Nanobody variants against a methionine sulfoxide reductase

The target is peptide methionine sulfoxide reductase from Rhodobacterales.

Target sequence: MTTAELQAFLAAFDALPLGAFTSLADGRKYAVIRQNLAAGKAQKLVARELGGGDYISLNLYRLASGARLKPCEMPAEKVVRFVLDLNVME

Starting nanobody, numbered sequentially rather than by an antibody scheme: QWQLVESGGGLVQAGGSLRLSCTASGFNFSLYLMGWYRQTAGNEREWVAFIKYNGDTIYADSVKGRFTISRDNAKNTVYLQMNSLKPEDTAVYYCAAINDRFLGTLHWGQGTPVTVSS

Here is the predicted structure of the unmutated complex.
């Protein structure tokens, strides 16, 4: 993942609501939770497909050396695609 | 076959406006996240604005309220309208296309220089 791709992910991730919301990604609906942890040094996003079996989980660490994206037992491309494709539903 | 060509840069006085364009060829423009980055000498490129393929826009805090990104999928073109320009906005501006299914395949344009004089 290039620096530019990480910057795009961070921009999209930071624009998401904090807390619980619903979303549409790739034509599927998800229940999403985005949380701040460790006084803002860590963030977590978990999403579960409504009416289906898909699941997204990631941690994001904000270090002095830069941001580090840690997918939870899934490829980085999966979590990046989800966040970049996601539409917050209202 | 991928090509991104930026245009619209130039010299402008502080408080002025410029409109940058980036025209893409060789790929399906409507399926990509498009973005603008800028770079000053001796520094890494920094993101400025993104427009997702669904039209949602995201801006760096330093440009919110002054810059507007838009896209015209029929013309394979992304725009950056820059208003209320400041000397700090002086940089080479680059267009990028991000393919979220194949990370590491990012394409850049050649860049268009923007100079904002006081």
């Amino acid at each position: 993942m290039t620096t530019a791709e990480l910057q795009a992910f961070l921009a999209a991730f930071d624009a998401l609501p904090l807390g619980a919301f619903t979303s549409l990604a790739d034509g599927r609906k998800y229940a999403v939770i985005r949380q701040n942890l460790a006084a803002g040094k860590a963030q977590k996003l978990v999403a579960r497909e409504l009416g289906g079996g898909d699941y997204i989980s990631l941690n994001l660490y904000r270090l002095a050396s830069g941001a580090r994206l840690k997918p939870c037992e899934m490829p980085a491309e999966k979590v990046v695609r989800f966040v970049l494709d996601l539409n917050v539903m209202e | 076959q991928w090509q991104l060509v930026e245009s619209g840069g130039g010299l402008v006085q502080a408080g002025g406006s410029l409109r940058l364009s980036c025209t893409a060829s060789g790929f399906n423009f409507s399926l990509y996240l498009m973005g603008w980055y800028r770079q000053t000498a001796g520094n890494e490129r920094e993101w400025v604005a993104f427009i997702k393929y669904n039209g949602d826009t995201i801006y760096a805090d330093s440009v919110k309220g002054r810059f507007t990104i838009s896209r015209d999928n029929a013309k394979n073109t992304v725009y950056l309208q820059m208003n209320s320009l400041k000397p700090e906005d002086t940089a080479v501006y680059y267009c990028a296309a991000i393919n979220d299914r194949f990370l590491g395949t990012l394409h850049w344009g050649q860049g268009t220089p923007v100079t904002v004089s006081s």

All structures and effects on binding described here come from a computer model, and none has been measured.

1. Q: What does F50H, in the binder's CDR2, do? A: It is predicted to impair binding. In the parent, the best design so far, F50 rests against target Q7, A8 and A11. The variant cannot be placed reliably, so its contacts are unknown, but a polar imidazole plausibly suits this alanine-rich helix face less well than a phenyl ring.

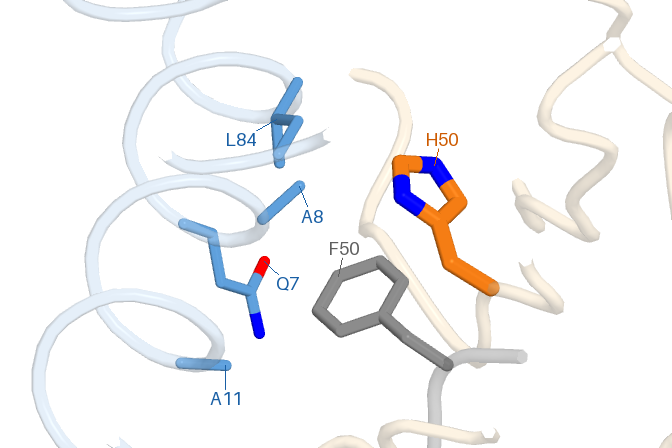
F50H with target Q7, A8, A11 and L84, showing the old side chain in gray, the new one in orange and target residues in blue. Dashes in these pictures mark polar contacts in a single prediction; the discussion ignores those that don't recur across predictions.

2. Q: How does I98W, in CDR3, compare with the parent? A: It underperforms in silico. I98 only grazes target A4, E5 and A8, but light contact need not mean room for an indole. Crowding is one possible cause, though the model offers no dependable structure to check.

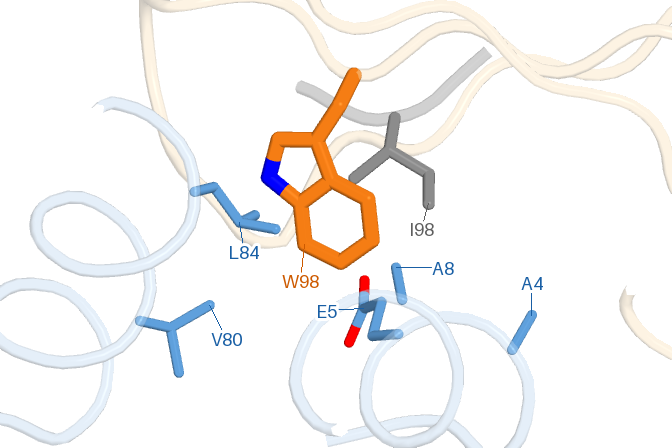
I98W beside target A4, E5, A8, V80 and L84.

3. Q: What follows from reversing a CDR3 charge with R101E? A: Predicted affinity decreases. Binder R101 lies near the similarly charged target R81, so glutamate might seem a better partner. The variant's placement is uncertain, and that charge pairing does not explain the result.

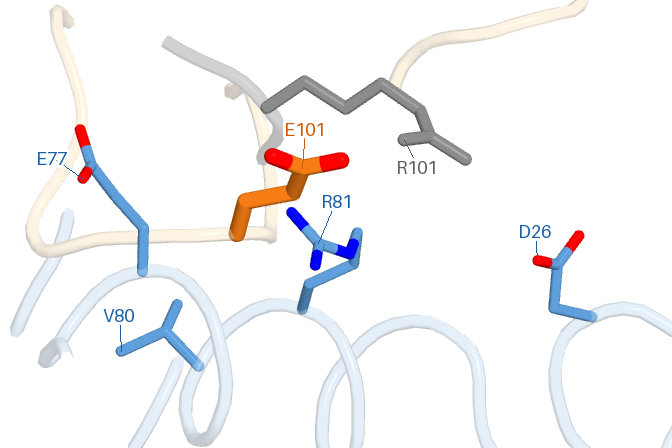
R101E laid onto the parent's pose, with target D26, E77, V80 and R81.

4. Q: How does I58R, in CDR2, fare? A: The variant is inferior by the score. I58 covers target A11 and A12, whose methyl groups offer nothing to a charged side chain. That mismatch is a likely cause, although no trustworthy arrangement emerges for the arginine variant.

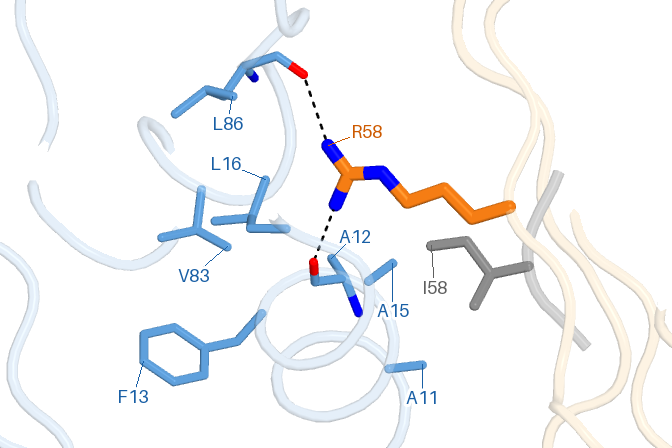
I58R with nearby target residues, including A11, A12 and A15.

5. Q: What happens when K52F puts an aromatic ring in CDR2? A: The mutation is predicted to impair binding. K52 hydrogen-bonds to the backbone of target L84 and L86 and leans on L84. The variant's binding mode is unresolved, but a phenyl ring cannot donate those bonds, which may account for the loss.

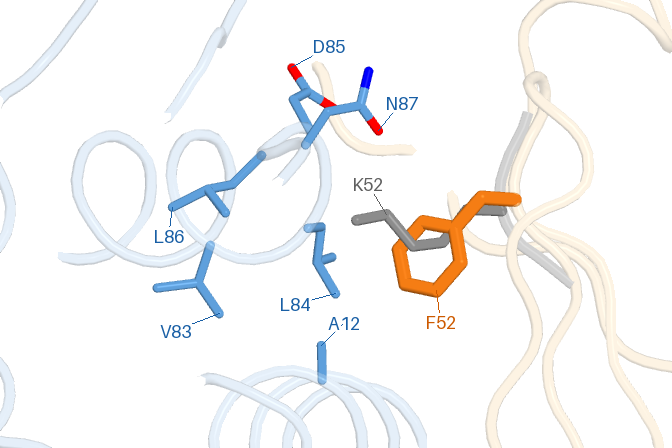
K52F laid onto the parent's pose, with target A12 and V83 through N87.

6. Q: What about a small, neutral residue in CDR3, with R101S? A: It underperforms the parent in silico. Serine removes the positive charge near target R81, yet the model finds no convincing complex. Arginine may contribute something that its proximity to a like charge does not reveal.

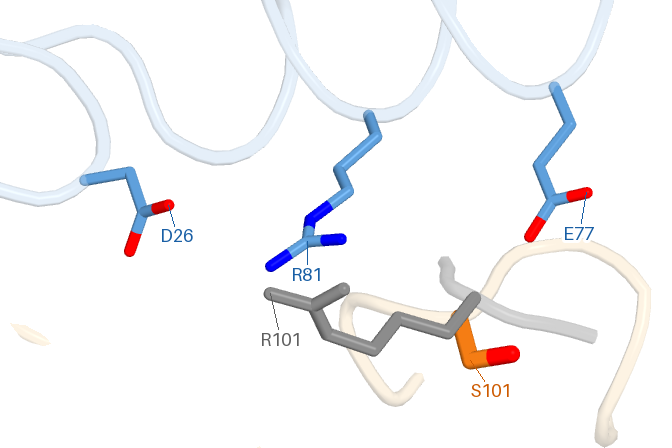
R101S near target D26, E77 and R81.

7. Q: How does R101H compare? A: Predicted affinity falls, and the parent keeps R101. With no reliable geometry for histidine, the contacts supply no explanation. Acidic, small and aromatic replacements all lose to arginine, despite its closeness to target R81.

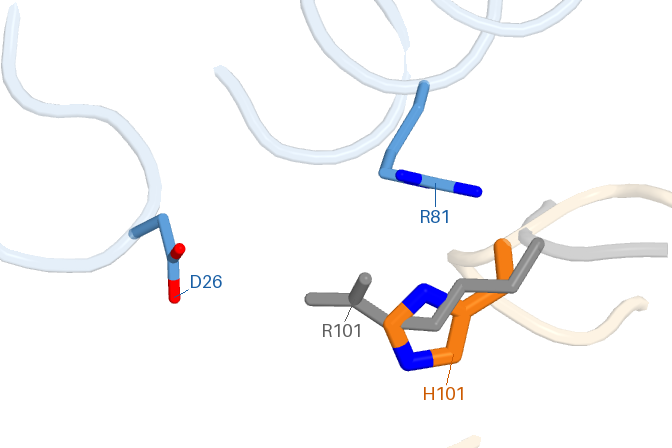
R101H alongside target D26 and R81.

8. Q: What is the effect of F50V in CDR2? A: It is inferior to the parent by the score. Valine is nonpolar but probably too short to cover target Q7, A8 and A11 as F50 does, though its own contacts remain uncertain. Together with F50H, this suggests that both size and hydrophobicity matter here.

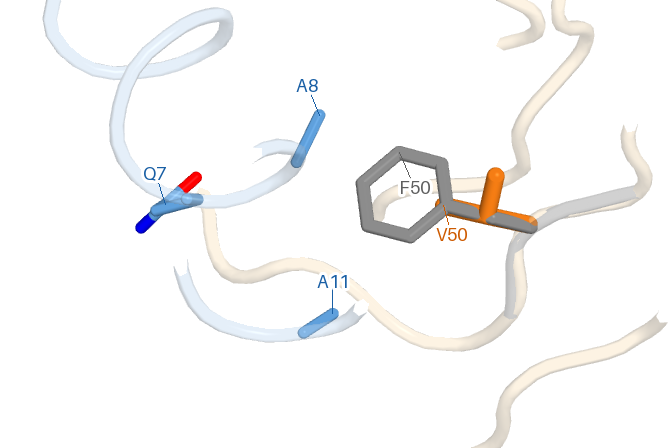
F50V laid onto the parent's pose, with target Q7, A8 and A11.

9. Q: What does shortening a CDR2 side chain with N54S do? A: Predicted affinity is essentially unchanged, and the parent stays. N54 hydrogen-bonds to target N87, whereas serine scarcely reaches it. That bond therefore seems to contribute little, perhaps because water can satisfy the same groups.

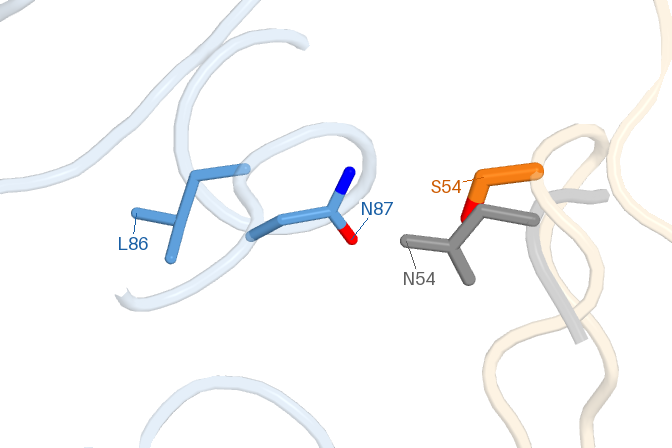
N54S next to target L86 and N87.

10. Q: How does D100T, in CDR3, fare? A: It outperforms the parent in silico by a wide margin and becomes the new parent. D100 lies against target R81 but holds a negative charge near target D85. Threonine instead hydrogen-bonds to D85 and touches target L84, plausibly turning a repulsion into an attraction. Elsewhere, binder R101 gains a salt bridge to target D26, while binder Y37, L103 and L106 lose contact with target Q7, M1 and A4, respectively.

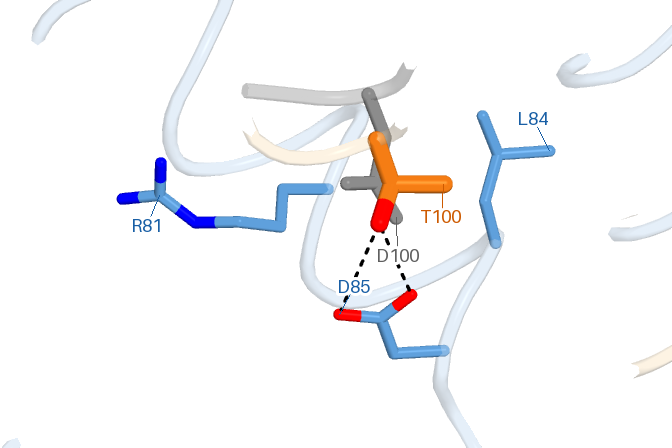
D100T with target R81, L84 and D85.

11. Q: What comes of L106V, farther along CDR3? A: Predicted affinity increases, and the mutation is carried forward. In the parent, L106 sits against target E5. Valine keeps that contact and adds target T2, so its compact, branched shape may fit better at the start of the target's first helix.

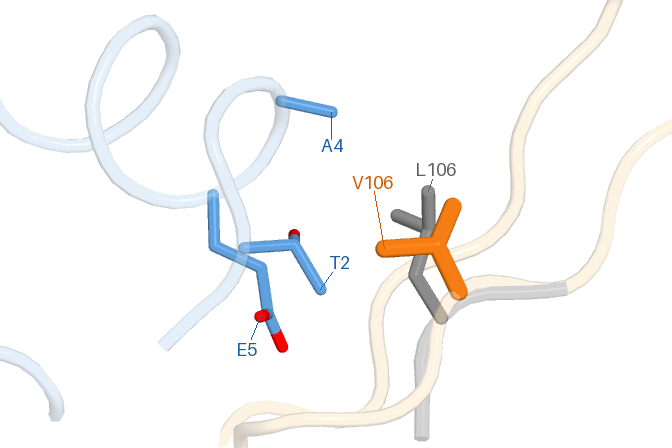
L106V beside target T2, A4 and E5.

12. Q: How does the isomer swap I58L, in CDR2, turn out? A: It is predicted to impair binding, so I58 stays. Both side chains meet target A11 and A12, and the contacts alone do not explain the difference. The position of the branch may affect how snugly they fit.

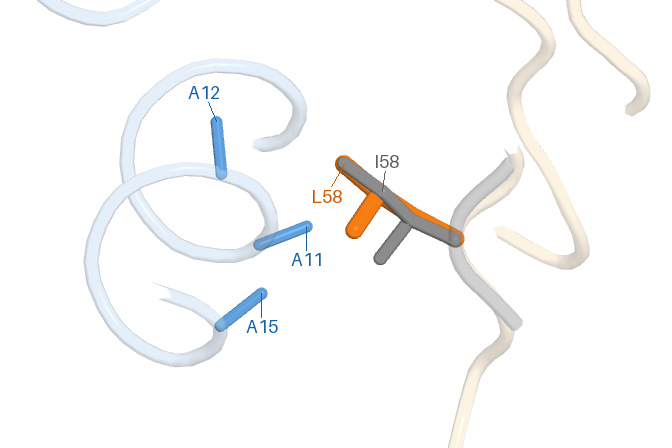
I58L with target A11, A12 and A15.

13. Q: What does K52I do in CDR2? A: Predicted affinity drops sharply. The parent's K52 hydrogen-bonds to the backbone of target L86. The variant is modelled in a different pose, with I52 against target Y61 and L63, which suggests that losing the lysine removes an anchor for the original arrangement.

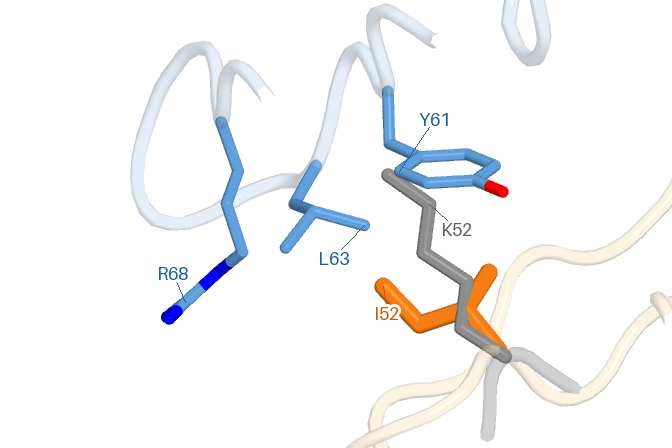
K52I with the parent laid onto the variant's pose, showing target Y61, L63 and R68.

14. Q: How does T100N, in CDR3, compare? A: It is about level with the parent by the score, and T100 is retained. Asparagine preserves the contact with target L84 and the hydrogen bond to target D85. The bond from the binder's backbone to target R81 disappears, apparently at little cost.

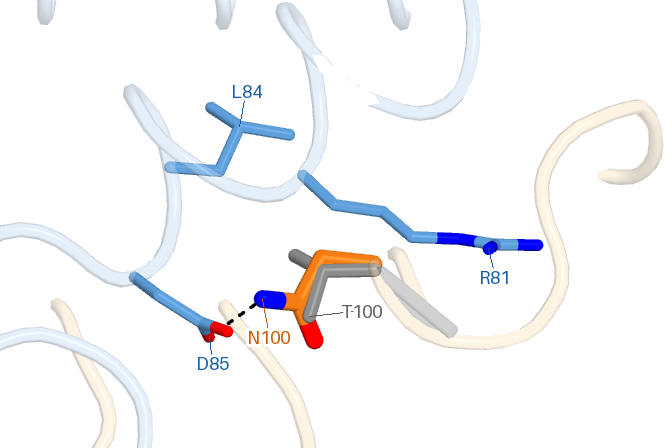
T100N near target R81, L84 and D85.

15. Q: What happens when T100D restores the starting residue? A: The variant underperforms in silico. Aspartate rests on target R81, gives up threonine's hydrogen bonds and its contact with target L84, and puts a negative charge back beside target D85. Since the similarly sized asparagine is tolerated, charge is the likely problem.

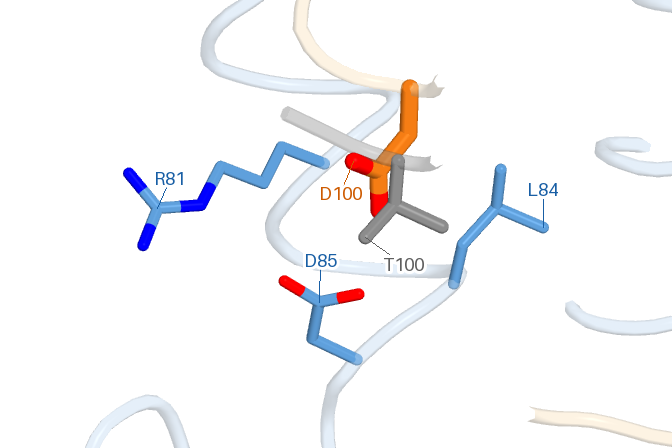
T100D alongside target R81, L84 and D85.

16. Q: What is the effect of a neutral amide in CDR2, with K52Q? A: It is predicted to impair binding severely. Glutamine hydrogen-bonds to the target backbone at L84, whereas the parent's lysine bonds at L86. Lysine's reach and charge may both matter, because backbone carbonyls at the end of a helix make a favorable site for a cation.

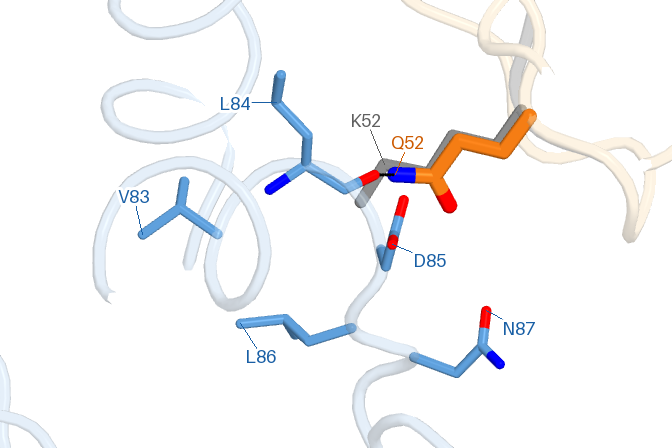
K52Q with target V83 through N87.

17. Q: How does L103K, in CDR3, fare? A: It is far inferior by the score. L103 nestles against target E5, E77 and V80, while lysine only brushes E77. Binder I98 and G104 lose their contacts with target E5, and binder V106 loses target T2. New contacts from binder Y37 to target Q7 and binder T100 to target R81 evidently do not compensate. Despite its glutamates, this site seems to call for nonpolar packing.

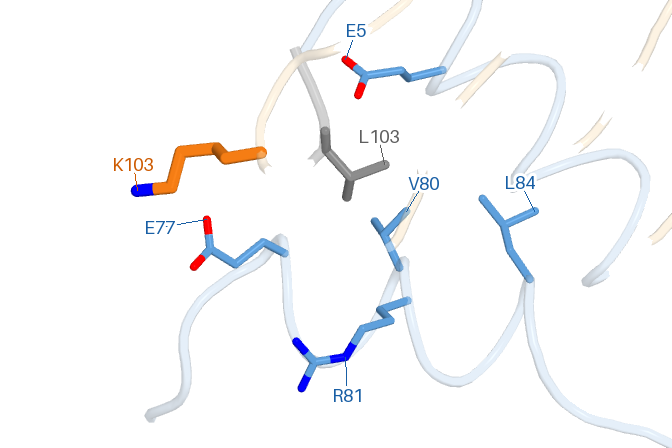
L103K among target E5, E77, V80, R81 and L84.

18. Q: What does K52H do in CDR2? A: The variant underperforms badly in silico. Histidine trades lysine's bond to the backbone of target L86 for one to target L84, and it touches target D85. Being shorter and mostly neutral, it probably shares glutamine's limitations.

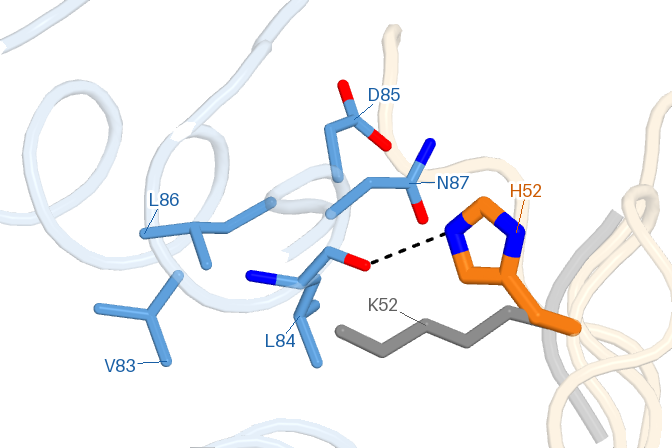
K52H beside target V83 through N87.

19. Q: How does Y53R, in CDR2, compare with the parent? A: It is predicted to improve binding and is kept. In the parent, Y53 simply lies against target D85, whereas arginine forms a salt bridge with it. Complementary charge is the likely source of the gain.

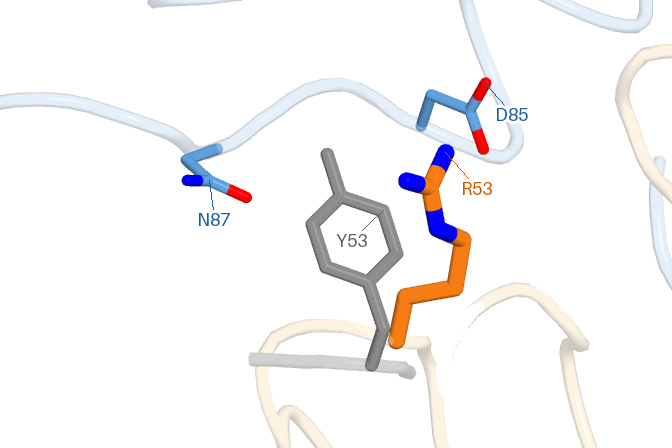
Y53R with target D85 and N87.

The best design overall carries Y53R, D100T and L106V. It far outperforms the start in silico, and its interface is modelled with confidence.

Final sequence: QWQLVESGGGLVQAGGSLRLSCTASGFNFSLYLMGWYRQTAGNEREWVAFIKRNGDTIYADSVKGRFTISRDNAKNTVYLQMNSLKPEDTAVYYCAAINTRFLGTVHWGQGTPVTVSS

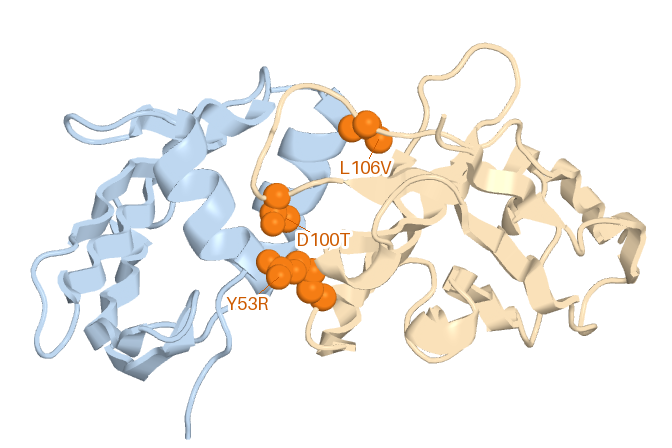
The whole final complex, with the target in pale blue, the binder in pale orange and the side chains that differ from the start as orange spheres.

The predictions favor a binder that meets target V83 through N87 with positive charges and hydrogen-bond donors. Binder K52, which bonds to the backbone of target V83 and L86 in the final model, is preferred over every replacement tried. Target D85 is best served by arginine at binder position 53 and a neutral polar residue, threonine or asparagine, at 100. Binder R101 is also favored and ends up in a salt bridge with target D26, while binder position 54 accepts either asparagine or serine.

Along the target's first helix, the predictions favor nonpolar side chains of particular shapes. Binder F50 covers target Q7, A8 and A11, binder I58 covers target A11 and A12, and binder I98 and V106 meet target E5. Binder L103 spans from that helix to target E77 and V80. The binder's framework residues Y37, W47 and W108 also line the first helix, though no variant tests them.

The changes to avoid, by these predictions, are a negative charge at binder position 100, a positive one at 58 or 103, and the loss of K52 or R101. Hydrophobicity alone does not appear sufficient, since valine at 50, leucine at 58 and tryptophan at 98 each lower predicted affinity.